Biochemist: The target is a PqqD family protein from Bacteroidales: MKIADGFKLREICGEYVVVPEDARLVNFNKMLSLNGTAAFLWKSVCDKEFELDTLADLLVEEYEIDRKIALSDARALLDKWIEIGVIVD

The starting design is a 75-residue minibinder: SNPDPYPAQQVIFPKSPEALAYVIREYLAPYIEEQLKKLSPEEVIEEMKSNFPEKDKEVVREATEEVIKEALARQ

Structure prediction before any mutation:
């Protein structure tokens, strides 16, 4: 899977915000604010094909957390990305 | 420890009033201008407010008014 074209991560006033590249196609259900950890994952996999395990492995390596916890957290994050429609196969 | 807080967190819409206002002014201005072609300024403000939680509606109103004011000044 990959992040759909047309969504960019911007740092705005100390927050990371996912914005559409074409503001004329604005969808208020697709505006996300990410903390630094979520932004790290987004930046790591943008413009690439990835899987759930990709996200979990990044969390384990960067934050030295248990992989079972990383998988659970990565799934919650990814499920939301899929729900709002920013993920494509 | 890593400077980024764990766990990963996300919410719909920017959390801070400043970030939300910036997004409206910088990324939503073309959307607001398009709405002005078919709605009055007051109607555009109410439409924008309807897309956001109660806690954000004042910031949305103020930022939208600024965009409308600037758009009308260009005409």

How does it sit?

Structural biologist: Binder residues 9 to 13 run along target Met31 to Asn35, pairing backbone to backbone. The binder's first helix covers target Ile12, Val19 and Val26, and several binder side chains gather around target Phe28. Every structure and change in binding here is a prediction, not a measurement.

Biochemist: What happens in the binder with valine in place of Asn2, asparagine in place of Pro7 and phenylalanine in place of Tyr31?

Structural biologist: This candidate ranks worse, with no reliable pose. Originally, Asn2 hydrogen-bonds to target Glu62, Pro7's backbone to target Asn35, and Tyr31 rests on target Val26 and Phe28. Any substitution could be responsible.

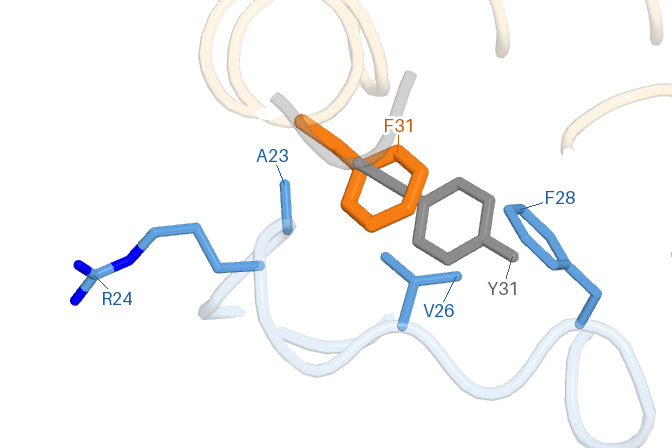
Phenylalanine in place of Tyr31 near target Val26 and Phe28, with the old side chain gray, the new orange and the target blue. Each close-up shows one of several predicted models, with close polar atoms joined by dashes; the discussion ignores those that don't recur across predictions.

Biochemist: Arginine in place of Ala19, and phenylalanine in place of Tyr22?

Structural biologist: The calculation disfavors them, and the pose is uncertain. Ala19 grazes target Ile12, Cys13 and Glu15, while Tyr22 lies against that isoleucine. Arginine's bulk or the missing hydroxyl might matter.

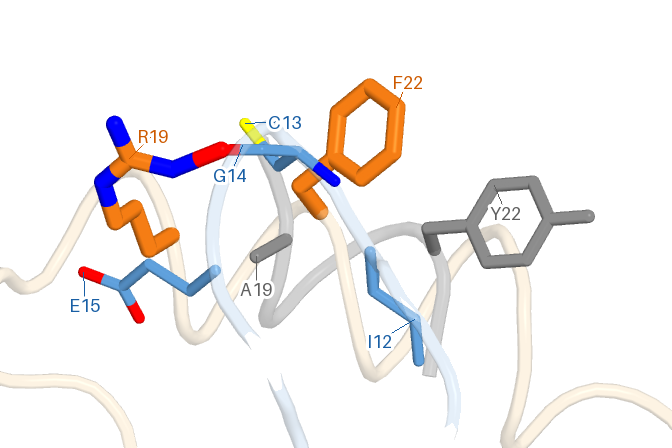
Binder Arg19 and Phe22 near target Ile12, Cys13 and Glu15.

Biochemist: Serine in place of Asp4, alanine in place of Gln10 and leucine in place of Ile12?

Structural biologist: Together they rank far better, and this becomes the parent sequence. Ser4 gains a backbone hydrogen bond to target Thr37, Leu12 settles against target Asn29, and binder Pro14 and Val23 reach target Met31. Yet Ala10 gives up glutamine's hydrogen bonds to target Leu77 and Trp81. A smaller residue may let the strand seat better, though no substitution is isolated.

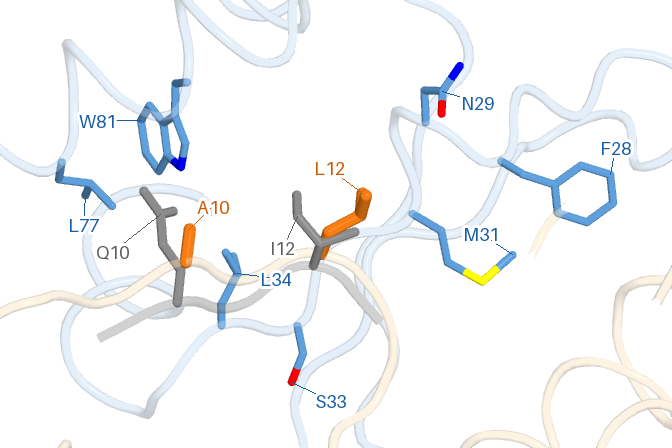
Binder Ala10 and Leu12 near target Asn29, Leu77 and Trp81.

Biochemist: Proline in place of Tyr27, and isoleucine in place of Phe52?

Structural biologist: The pair ranks far worse. Tyr27 spans target Lys8, Arg10, Ile12 and Val19; proline keeps only Val19 and may strain the helix. Ile52 still meets target Phe28, so I suspect the proline.

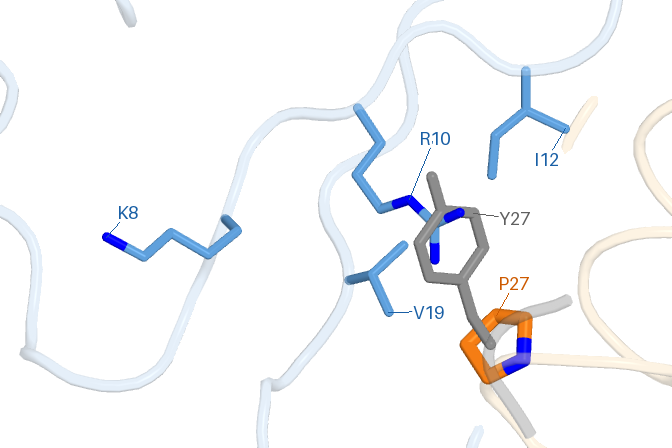
Proline in place of Tyr27 near target Arg10, Ile12 and Val19.

Biochemist: Glutamine in place of Ser4, and asparagine in place of Pro14?

Structural biologist: These are strongly disfavored. Gln4 loses the bond to target Thr37, and polar Asn14 abandons proline's contacts with target Val17 and Met31, probably leaving that hydrophobic patch less covered.

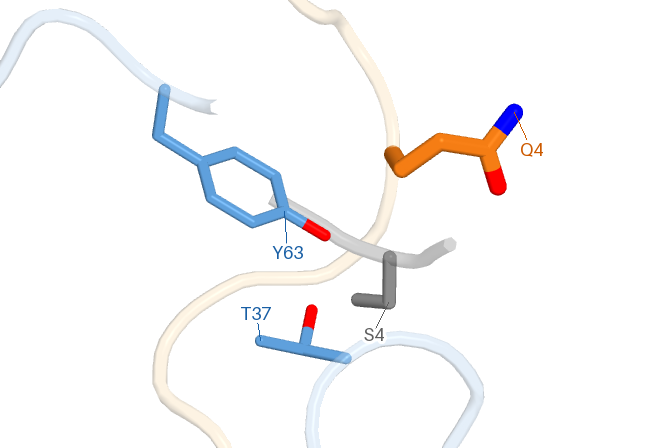
Glutamine in place of Ser4 near target Thr37 and Tyr63.

Biochemist: Glycine in place of Ala8, leucine in place of Ala10 and asparagine in place of Ser16?

Structural biologist: Far worse in the ranking, without a dependable pose. Glycine removes a methyl nestled against target Thr37, Ala38 and Leu77. Leucine may crowd target Leu34 and Trp81, which Ala10 only brushes, and asparagine may disturb serine's bonding to target Glu15.

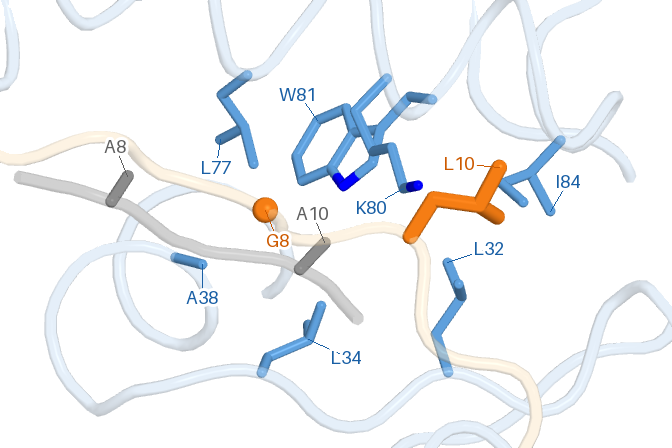
Binder Gly8 and Leu10, overlaid on the parent's pose, near target Ala38, Leu77 and Trp81.

Biochemist: Leucine in place of Gln9, and glycine in place of Leu12?

Structural biologist: This ranks far worse and cannot be placed confidently. Gln9 bonds to target Asn35 through its backbone, which leucine could also do. Glycine removes the side chain touching target Asn29 and might loosen the strand.

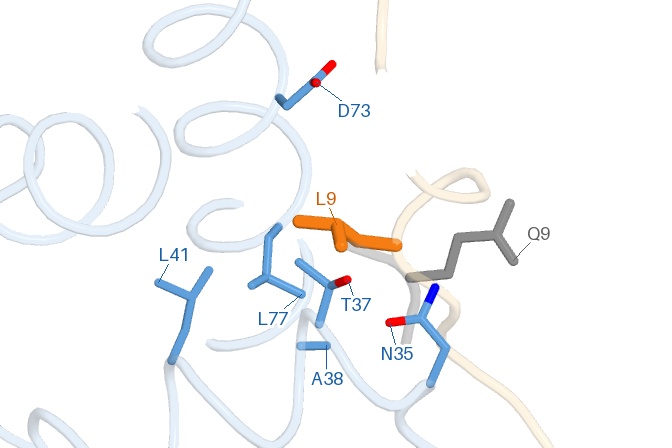
Leucine in place of Gln9 near target Asn35 and Thr37.

Biochemist: Glutamate in place of Ser4, and tyrosine in place of Val23?

Structural biologist: The candidate is disfavored. Tyr23 extends valine's contact with target Met31 to Ile12, Val17 and Val19. However, binder Phe13 leaves target Phe28, and Glu4 loses the bond to target Thr37, perhaps offsetting the added coverage.

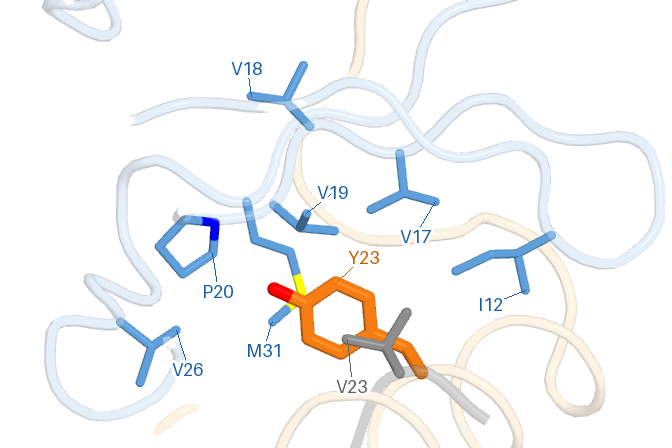
Tyrosine in place of Val23 near target Ile12, Val17, Val19 and Met31.

Biochemist: Alanine in place of Ser4, lysine in place of Ala10 and lysine in place of Glu26?

Structural biologist: They rank far worse, leaving the pose unresolved. In the parent, Ser4 bonds to target Thr37 and Glu26 has no lasting contact. Lys10 would bring bulk and positive charge near target Lys80, a plausible liability.

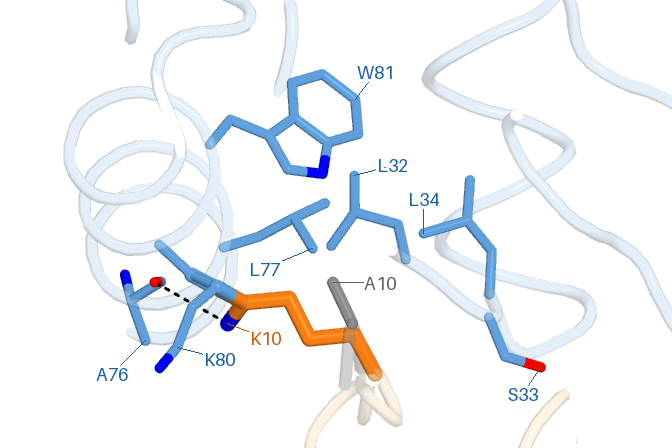
Lysine in place of Ala10 near target Leu34, Lys80 and Trp81.

Biochemist: Phenylalanine in place of Pro14, methionine in place of Tyr22 and tryptophan in place of Met48?

Structural biologist: The calculation strongly disfavors this and finds no convincing pose. The original residues cover target Val17 and Met31, Ile12, and Phe28, respectively. All the replacements are hydrophobic, so shape may be the difficulty.

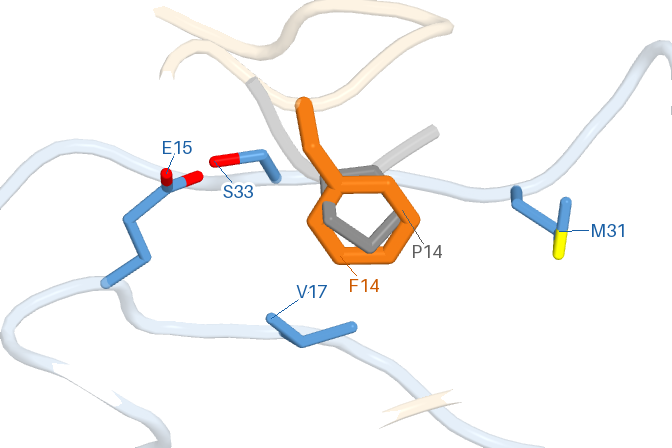
Phenylalanine in place of Pro14 near target Val17 and Met31.

Biochemist: Methionine in place of Leu12, with histidine in place of both Pro14 and Tyr22?

Structural biologist: That ranks far worse, with no trustworthy placement. Leucine's fit against target Asn29 may suffer, and polar histidines may suit target Val17, Met31 and Ile12 poorly.

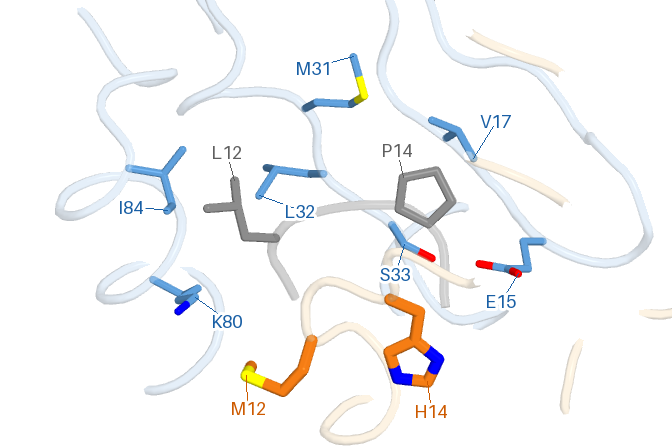
Binder Met12 and His14, overlaid on the parent's pose, near target Val17, Met31 and Leu32.

Biochemist: Histidine in place of Phe13, and lysine in place of Glu70?

Structural biologist: The calculation favors this candidate, making it the parent sequence. His13 keeps the backbone pairing with target Met31 and trades phenylalanine's packing for a hydrogen bond to target Phe28's backbone. That is the likelier cause, since position 70 makes no stable contact either way. Binder Ser4's bond to target Thr37 disappears, so it seems dispensable.

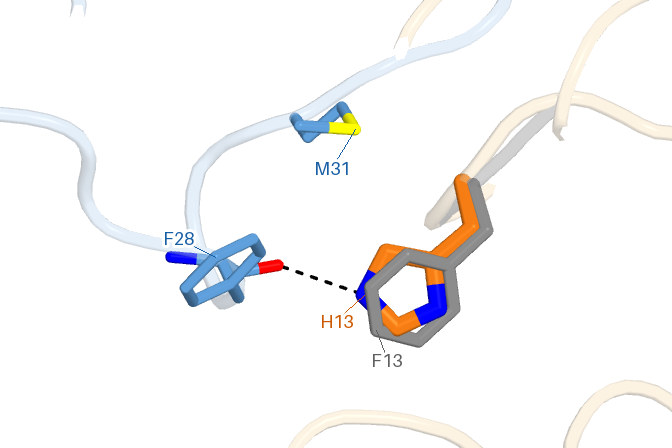
Histidine in place of Phe13 near target Phe28 and Met31.

Biochemist: Tyrosine in place of Lys15, and phenylalanine in place of Leu28?

Structural biologist: These rank far worse. Tyr15 leaves target Glu15 for Val17, Met31 and Ser33, and the new phenylalanine adds target Met31 to leucine's contacts. Binder Pro14 loses target Val17 and binder Val23 loses target Met31, suggesting the rings displace useful packing.

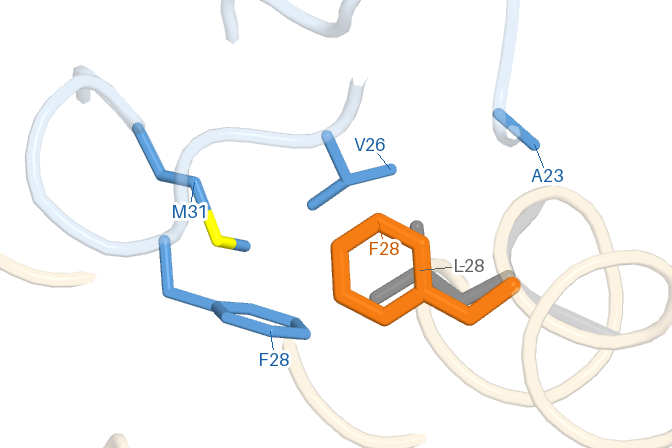
Phenylalanine in place of Leu28 near target Val26, Phe28 and Met31.

Biochemist: Alanine in place of Pro5, phenylalanine in place of Leu12 and glutamate in place of Lys69?

Structural biologist: The combination is heavily disfavored. Ala5 gains contacts with target Asn35 and Thr37, while position 69 stays unengaged. Phe12 shifts from target Asn29 to Leu32 and Ile84, and binder Pro14 loses target Met31, so the ring may unseat the neighboring loop.

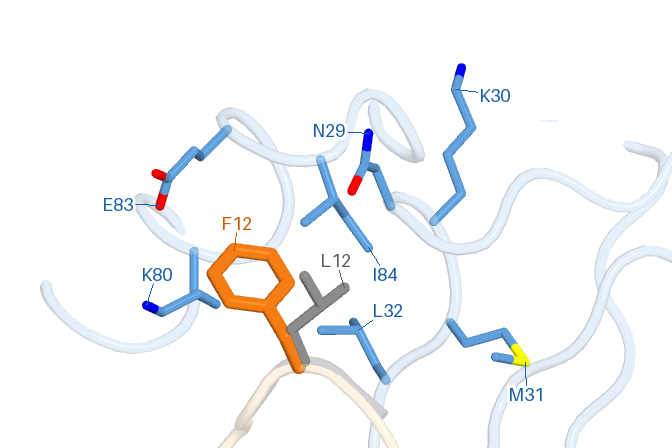
Phenylalanine in place of Leu12 near target Asn29, Leu32 and Ile84.

Biochemist: Glycine in place of Ala8, and glutamate in place of Ala19?

Structural biologist: The result ranks far worse, and its pose is unclear. Again the methyl against target Thr37, Ala38 and Leu77 is missing, but Glu19 could also repel target Glu15.

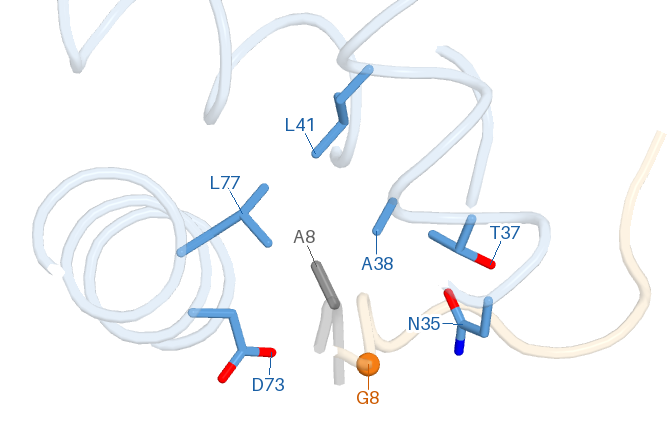
Glycine in place of Ala8 near target Thr37, Ala38 and Leu77.

Biochemist: Leucine in place of Val11, and phenylalanine in place of Tyr22?

Structural biologist: This ranks worse. Leu11 still pairs with target Ser33 and Phe22 still touches target Ile12, so the contacts offer no explanation.

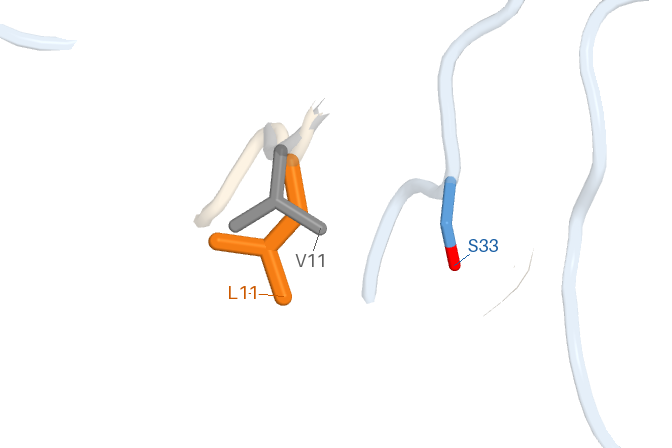
Leucine in place of Val11 beside target Ser33.

Biochemist: Lysine in place of Ala8, and alanine in place of Gln9?

Structural biologist: The calculation strongly disfavors the pair. The strand appears to slip by one residue: Ala9 takes Ala8's site at target Thr37, Ala38 and Leu77, Lys8 meets target Asp73, and binder Ala10 pairs with target Asn35. Binder Val11 loses its pairing with target Ser33. Perhaps lysine cannot fit where alanine does.

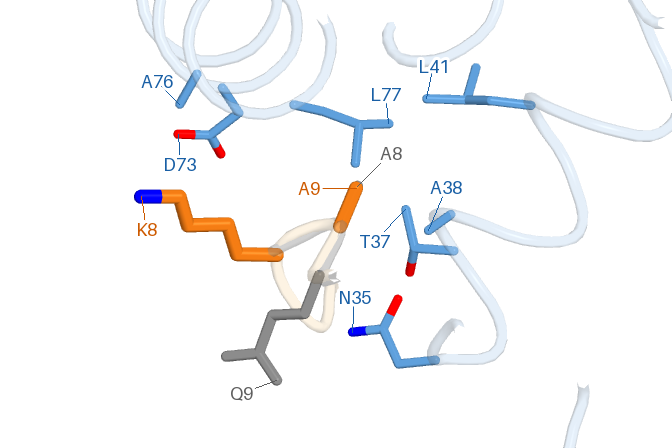
Binder Lys8 and Ala9 near target Asn35, Ala38, Asp73 and Leu77.

Biochemist: Which design comes out on top?

Structural biologist: The one carrying Ser4, Ala10, Leu12, His13 and Lys70, which ranks far better than the start and has a confidently predicted interface: SNPSPYPAQAVLHPKSPEALAYVIREYLAPYIEEQLKKLSPEEVIEEMKSNFPEKDKEVVREATEEVIKKALARQ

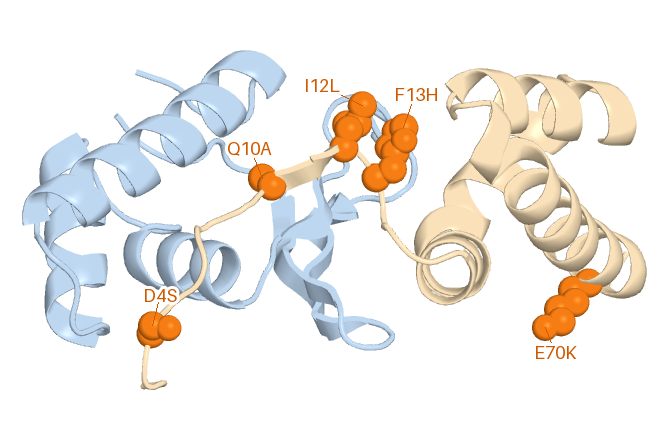
The final complex, target pale blue and binder pale orange, with side chains that differ from the start as orange spheres.

Biochemist: What does this target want from a binder?

Structural biologist: The predictions favor backbone pairing from binder positions 9, 11 and 13 to target Asn35, Ser33 and Met31, with small alanines at 8 and 10, leucine at 12 and a hydrogen-bonding histidine at 13. They favor compact, hydrophobic Pro14 and Val23 on target Met31, Lys15 and Ser16 at target Glu15, and Tyr22 and Tyr27 over target Ile12. Binder Leu28, Tyr31, Met48 and Phe52 supply nonpolar surface around target Phe28.

They suggest avoiding glycine at binder positions 8 and 12, long side chains at 8 and 10, replacement of Pro14, proline at 27, and large rings that add contacts at their neighbors' expense. These substitutions all come in combinations, so each preference is an inference.